The target was a Barstar (barnase inhibitor) domain-containing protein from Bacteroidota.

Target sequence: MWSDSLYYLNIFHDEELSVHHNTTELIDFLKTIPELKQTGNFTFSNSSQFSIAIDLILLYTRHLNSWNDNDTDQSKTNLIAIVCTKDNLENFERLKRIFIKIAAFVNWKLEDEHTDDGIENYIIWSPG

Starting nanobody, numbered sequentially along the chain: QVQLVESGGGLVQAGGSLRLSCAASGFEFDPSRNWWYRQAPGKEREWVAAINAVDGDTWYADSVKGRFTISRDNAKNTVYLQMNSLKPEDTAVYYCNVLSFNRQIGRDHYWGQGTQVTVSA

Folding the sequences together gives this model.
């Protein structure tokens, strides 16, 4: 269930999650992003120097909204799921720049599950 | 069944202190973050403080930095918000929230019912 206080974002190639990236290579790239800190094998949070709360998880799954059978192949990632704090427009633009960098690295879309205006599954950014 | 129960709210004079508790039951964490939010009458709900359940890192809204402290007791599955140097502007209903990454339901948020904090001049 969505909260009015949080953004729910996804980075993926297509709705069928048919394209994956190498997980280790993706983790190595995420470690170069100063606003993020790895907190588990497949999880990242905002670093202590960044005041906006971010939670990010790498998944290999069949469905965007049902994560059954996740972890069947830990070398593959086909979904990057993100939850982060709503604040103001300036901070949302900062968040988007971070996530677009990630989306561009994997050459996938960045989606907002539910916009402030009530638009579902809005594509914030797509590779060109 | 997931339950979050806030307690510790009340009426306090400006400059005083309160300690809020959020007792959690009925869910597994992997990974998760605990949050405190507040909502004043006629205002939007705003983020106050967060703690990472895994490594204990903490974050605070600018309006409460230096006055509020979030902490967690993992043995009791309880999150606390110590509020010092309270101001009338801190008057609000305070909610705890848990972000759960659950393999069956994805990302979900569990909210408590809230506890009222009233700070008199």
């Amino acid at each position: 269930m969505w909260s009015d206080s949080l953004y729910y974002l996804n980075i993926f190639h297509d709705e069928e999650l048919s394209v994956h990236h190498n997980t280790t290579e993706l983790i190595d790239f995420l470690k170069t992003i100063p606003e993020l800190k790895q907190t588990g094998n497949f999880t990242f949070s905002n670093s202590s120097q960044f005041s906006i709360a971010i939670d990010l998880i790498l998944l290999y799954t069949r469905h965007l909204n049902s994560w059954n059978d996740n972890d069947t192949d830990q070398s593959k990632t086909n979904l990057i799921a993100i939850v982060c704090t709503k604040d103001n427009l300036e901070n949302f633009e900062r968040l988007k720049r971070i996530f677009i960098k990630i989306a561009a690295f994997v050459n996938w879309k960045l989606e907002d599950e539910h916009t402030d205006d009530g638009i579902e599954n809005y594509i914030i950014w797509s590779p060109g | 069944q997931v339950q979050l129960v806030e307690s510790g709210g009340g009426l306090v004079q400006a400059g005083g202190s309160l300690r809020l508790s959020c007792a959690a039951s009925g869910f597994e964490f992997d990974p998760s973050r605990n949050w405190w939010y507040r909502q004043a009458p006629g205002k939007e709900r705003e983020w106050v403080a967060a703690i990472n359940a895994v490594d204990g890192d903490t974050w605070y809204a600018d309006s409460v930095k230096g006055r509020f402290t979030i902490s967690r007791d993992n043995a009791k599955n309880t999150v606390y918000l110590q509020m010092n140097s309270l101001k009338p502007e801190d008057t609000a209903v305070y909610y705890c929230n848990v972000l759960s990454f659950n393999r069956q339901i994805g990302r979900d948020h569990y909210w408590g019912q809230g506890t009222q904090v009233t700070v008199s001049a």

All structures and binding outcomes below were predicted by computation, and none was measured.

## Variant 1: R107S

In the starting design, the initial reference, CDR3 residue Arg107 lay against target Tyr8, Trp67 and Val83, hydrogen-bonded to the Leu9 and Ile82 backbones, and formed a salt bridge with Glu113. R107S was predicted to be deleterious. No reliable binding pose emerged, probably because serine lacks both the reach and the charge for these contacts.

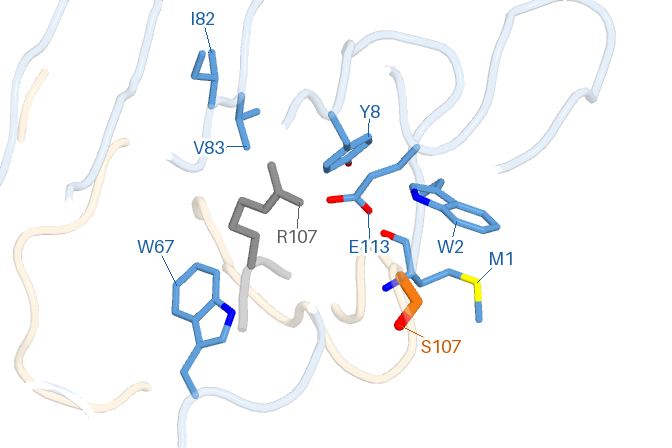
R107S overlaid on the reference pose near target Tyr8, Trp67 and Glu113, with the old side chain gray, the new one orange and target residues blue. These views use one predicted model apiece and draw its polar contacts as dashes; some don't hold up in repeat predictions, and the text doesn't count them.

## Variant 2: R103F

Binder Arg103, also in CDR3, only grazed target Trp67, Asn70 and Asp71. Phenylalanine here was predicted to be deleterious. The complex could not be modelled with confidence, which such faint original contacts did not explain.

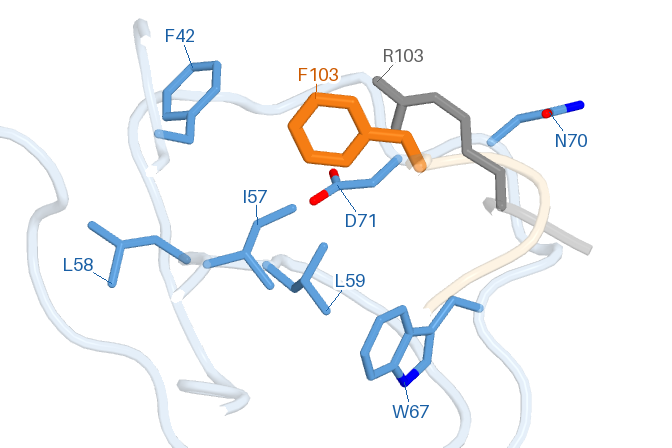
R103F near target Ile57, Leu59, Trp67 and Asp71.

## Variant 3: F101T

Phe101 in CDR3 rested on target Asp55, Ile57 and Val83. Its substitution by threonine was predicted to be deleterious, leaving the pose uncertain. A small, polar side chain probably covered this largely hydrophobic patch poorly.

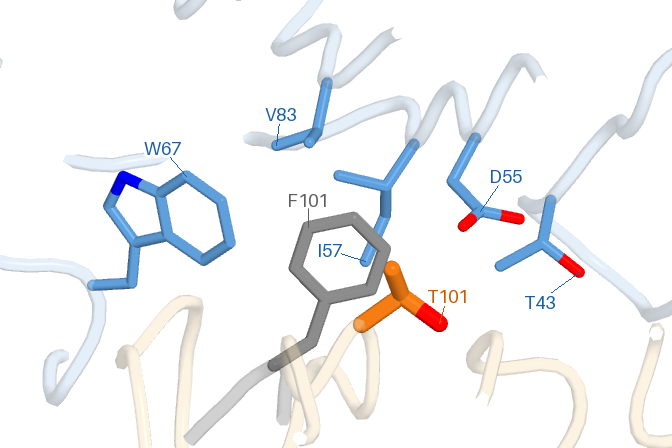
F101T with target Asp55, Ile57 and Val83.

## Variant 4: P31Q

CDR1 residue Pro31 had no lasting contact with the target. P31Q was predicted to be deleterious and gave no dependable pose. Contacts offered no explanation, although proline restricts the backbone and may have helped shape the loop.

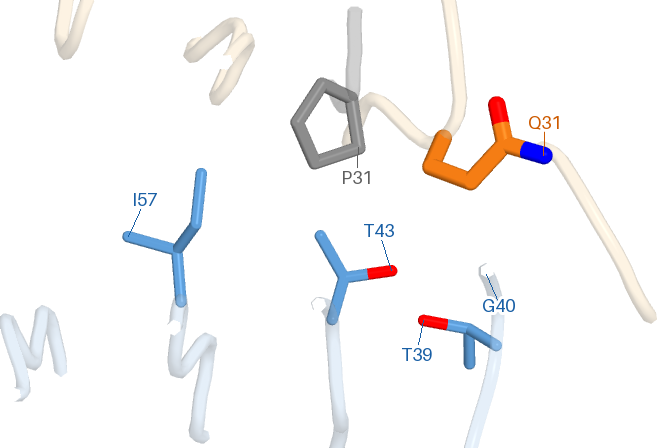
P31Q near target Thr39, Gly40 and Thr43.

## Variant 5: R103D

This substitution reversed the charge of binder Arg103, at the fringe of target Trp67, Asn70 and Asp71. It was predicted to be deleterious, with no well-defined pose. Repulsion from Asp71 was possible, but could not explain the similar result with uncharged phenylalanine.

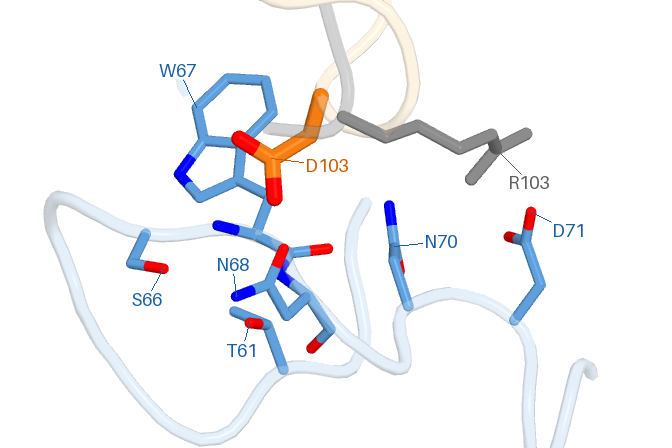
R103D overlaid on the reference pose near target Trp67, Asn70 and Asp71.

## Variant 6: D55E

The binder's own Asp55, in CDR2, formed a salt bridge with target Lys37. Lengthening it to glutamate was predicted to be neutral. Glu55 kept the bridge and also leaned on Lys37, while binder Phe101 reached target Ala81. Either acid apparently served, and the reference kept aspartate.

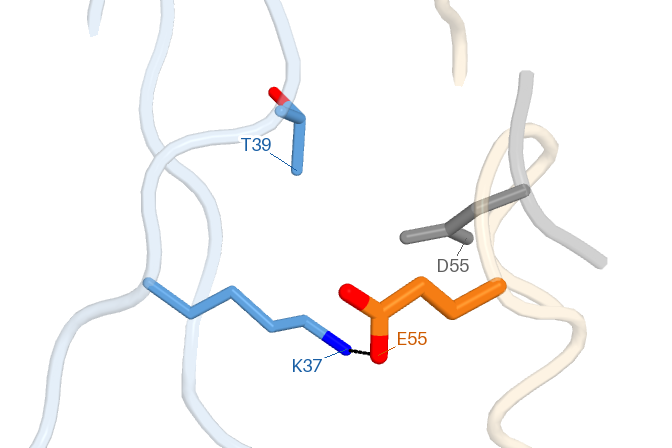
Binder D55E beside target Lys37 and Thr39.

## Variant 7: F101I and R103S

Isoleucine replaced binder Phe101, which covered target Asp55, Ile57 and Val83, and serine replaced Arg103, which brushed Trp67, Asn70 and Asp71. The pair was predicted to be deleterious. No convincing pose was found, and either substitution could have been responsible.

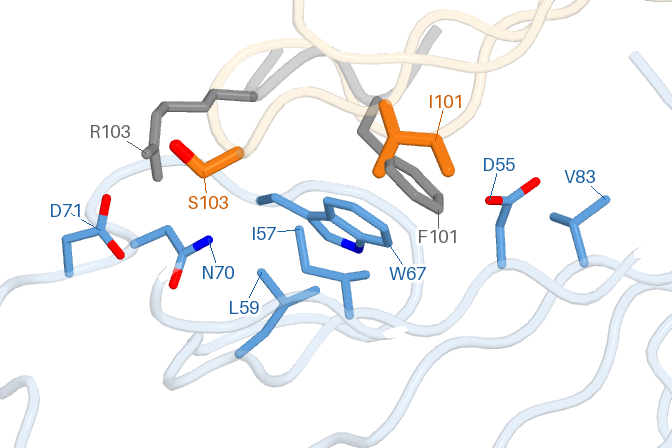
F101I and R103S overlaid on the reference pose near target Ile57, Trp67, Asp71 and Val83.

## Variant 8: F101L and H109N

Both substitutions lay in CDR3, where Phe101 contacted target Asp55, Ile57 and Val83, and His109 touched Tyr8. Together they were predicted to be beneficial, and this variant became the reference.

Binder Leu101 rested on target Thr43, Asp55 and Ile57, while Asn109 stayed against Tyr8 and added a hydrogen bond to it. That bond may have helped, and leucine may fit better than the β-branched threonine and isoleucine, but neither substitution was tested alone.

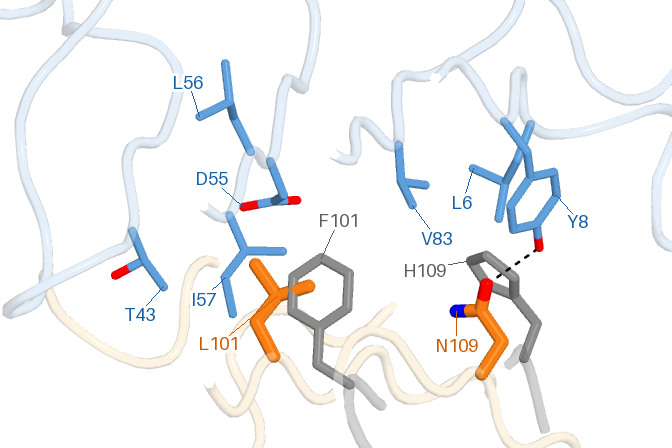
F101L and H109N with target Tyr8, Thr43, Asp55 and Ile57.

## Variant 9: L99I and N102D

In CDR3, Leu99 sat on target Asp55 and Val83, and Asn102 skimmed Ile57 and Leu59. The double substitution was predicted to be deleterious. Binder Ile99 traded target Asp55 for Leu6, Asp102 only brushed Ile57, and binder Arg33 gained a hydrogen bond to target Ser45. Altered packing or a charge beside hydrophobic residues could have been the cost.

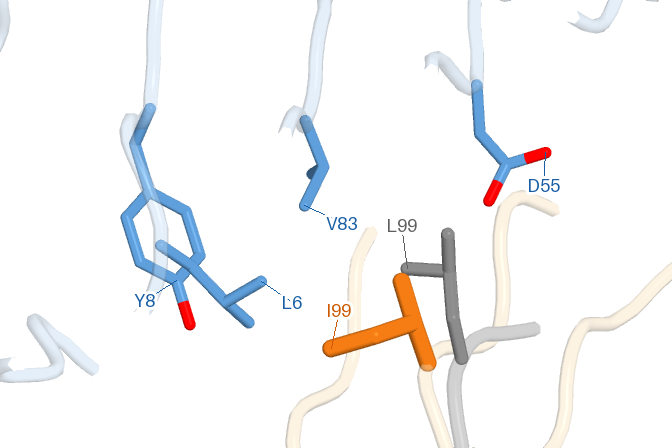
L99I with target Leu6, Tyr8, Asp55 and Val83.

## Variant 10: R33H and R103K

CDR1 residue Arg33 lay against target Ala53 and Asp55, formed a salt bridge with the latter, and hydrogen-bonded to Asn46 and the Ile54 backbone. In this reference, binder Arg103 touched target Phe42 and Leu59 and hydrogen-bonded to Asn70 and the Leu58, Asp73 and Lys76 backbones.

The combination was predicted to be deleterious, and no trustworthy pose remained. Shorter, mostly uncharged histidine seemed unlikely to sustain the Arg33 network, though lysine may also have contributed.

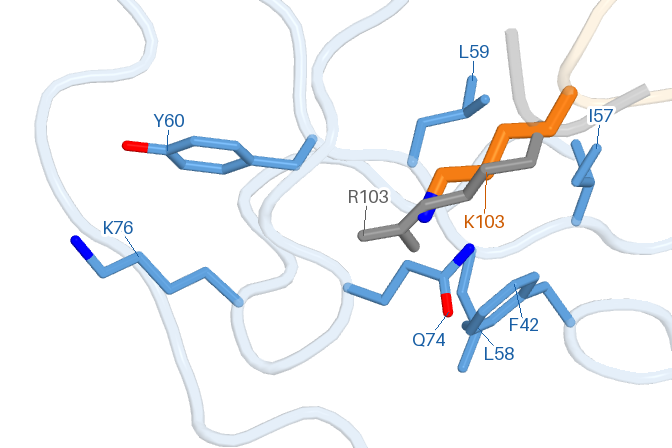
R103K near target Phe42, Leu58, Leu59 and Lys76.

## Variant 11: N52R

Asn52 in CDR2 hydrogen-bonded to target Ser45. Arginine here was predicted to be strongly beneficial and was carried into the reference.

Arg52 kept that bond, lay against Ser45 and added a hydrogen bond to the target's Asn46 backbone. Binder Arg33 also bonded to Ser45, and Trp111 met target Leu6. Arginine's reach and hydrogen-bond donors apparently outweighed its proximity to positively charged target Lys37, along with the loss of binder Asp57's salt bridge to Lys37 and binder Trp59's contact with Asn46.

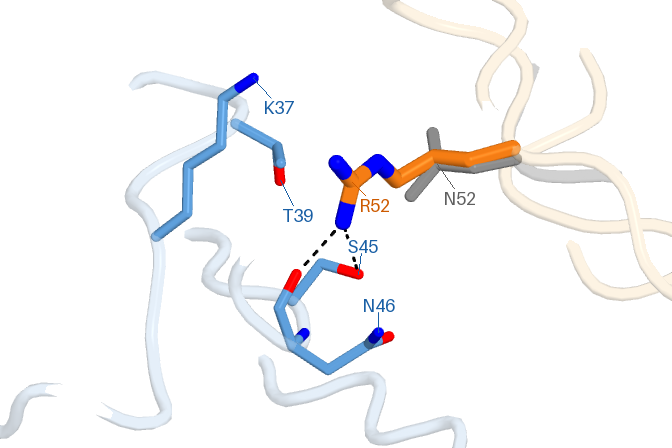
N52R with target Lys37, Thr39, Ser45 and Asn46.

## Variant 12: R107K

Binder Arg107 now contacted target Tyr8, Trp67, Ala81 and Val83, hydrogen-bonded to Asn10 and the Ile82 backbone, and paired with Glu113. The change to lysine was predicted to be deleterious. Lys107 retained the salt bridge and most of the packing but lost the hydrogen bonds, and binder Trp111 left target Leu6. Taken with the serine result, this suggested that the site needed arginine's guanidinium group as well as length and charge.

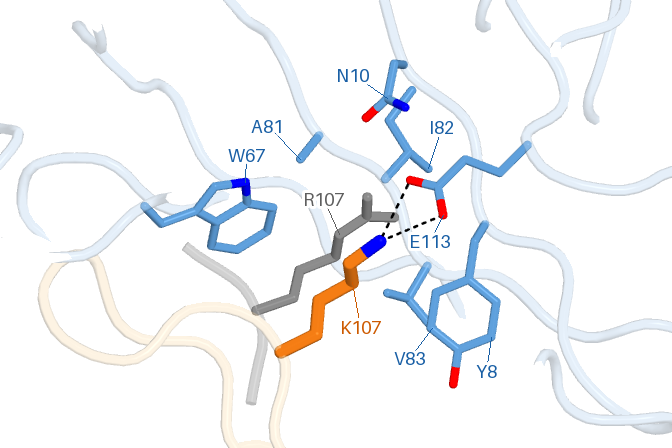
R107K with target Tyr8, Asn10, Trp67, Ile82 and Glu113.

## Variant 13: S32T

Ser32 in CDR1 made no consistent target contact. Adding a methyl group through S32T was predicted to be beneficial, and the reference was updated.

Thr32 settled against target Asp55. Binder Arg52, Leu101 and Arg103 gained contacts with target Thr39, Trp67 and Ile57, respectively. Meanwhile, binder Arg33 stopped packing against Asp55, Leu101 left target Thr43, and binder Tyr37 lost a hydrogen bond to the target's Ser5 backbone. The methyl group may have filled a small gap and reseated the loops.

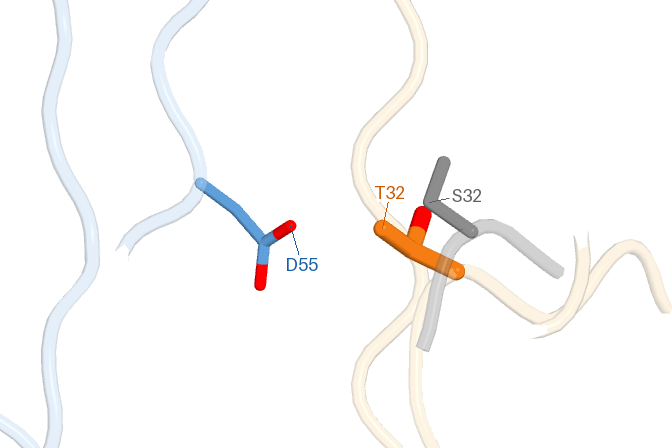
S32T beside target Asp55.

## Variant 14: R52T

Binder Arg52 lay on target Thr39 and Ser45, close to Lys37, and bonded to the Asn46 backbone. Threonine in its place was predicted to be deleterious. Thr52 scarcely reached Ser45. Binder Asp57 exchanged a hydrogen bond with target Ser48 for its old bridge to Lys37, and binder Arg33 again packed against target Asp55. Like asparagine, threonine was probably too short to engage Asn46.

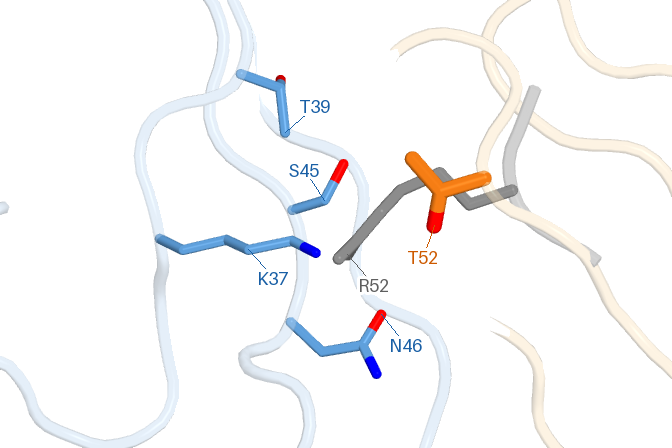
R52T with target Lys37, Thr39, Ser45 and Asn46.

## Variant 15: R103P and D108K

In CDR3, Arg103 now touched target Phe42, Ile57 and Leu59, bonded to the Leu58 backbone and formed a salt bridge with Asp71. Asp108 had no persistent target contact. These substitutions were jointly predicted to be beneficial, and both were kept.

Pro103 contacted only target Ile57, and Lys108 grazed Tyr8. Binder Leu99 gained target Leu6, while Arg107 added hydrogen bonds to target Asn10 and the Leu9 backbone. Proline may have stiffened the loop, or the charge reversal may have suited this acidic target; their contributions could not be separated.

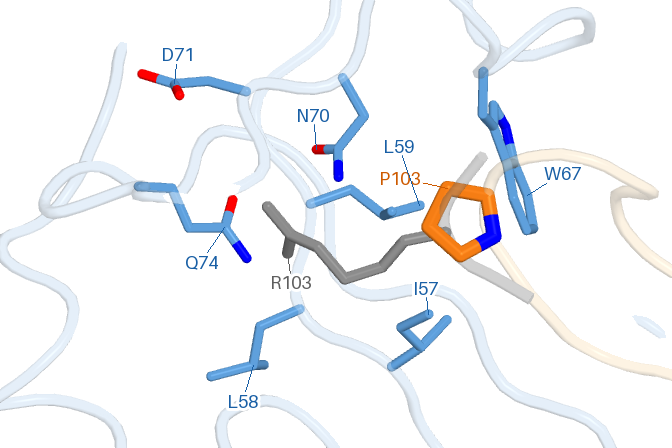
R103P near target Ile57, Leu59 and Asp71.

## What the predictions favored

The best design carried S32T, N52R, F101L, R103P, D108K and H109N. It had a confidently modelled interface and was predicted to bind far better than the starting nanobody.

Final sequence: QVQLVESGGGLVQAGGSLRLSCAASGFEFDPTRNWWYRQAPGKEREWVAAIRAVDGDTWYADSVKGRFTISRDNAKNTVYLQMNSLKPEDTAVYYCNVLSLNPQIGRKNYWGQGTQVTVSA

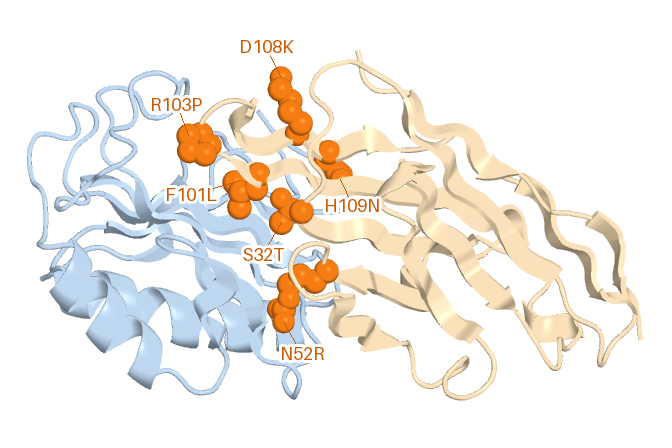
The whole final complex, with the target pale blue, the binder pale orange and side chains differing from the start as orange spheres.

The predictions favored arginine at binder position 107, bonding to target Asn10, Glu113 and nearby backbone, and at 52, reaching target Ser45 and Asn46. Binder Arg33 paired with target Asp55 in the final model, though it was never changed alone. Between these polar anchors, leucines at binder positions 99 and 101 covered target Leu6, Ile57, Trp67 and Val83, with Thr32 adding contact at target Asp55.

At the edges, either acid at binder position 55 suited target Lys37, and Asn109 ended up hydrogen-bonded to target Ser3 and Ser5. Pro103 was favored in combination with Lys108.

The predictions argued against shorter residues at binder position 52, serine or even lysine at 107, threonine at 101, phenylalanine or aspartate at 103, and glutamine in place of Pro31.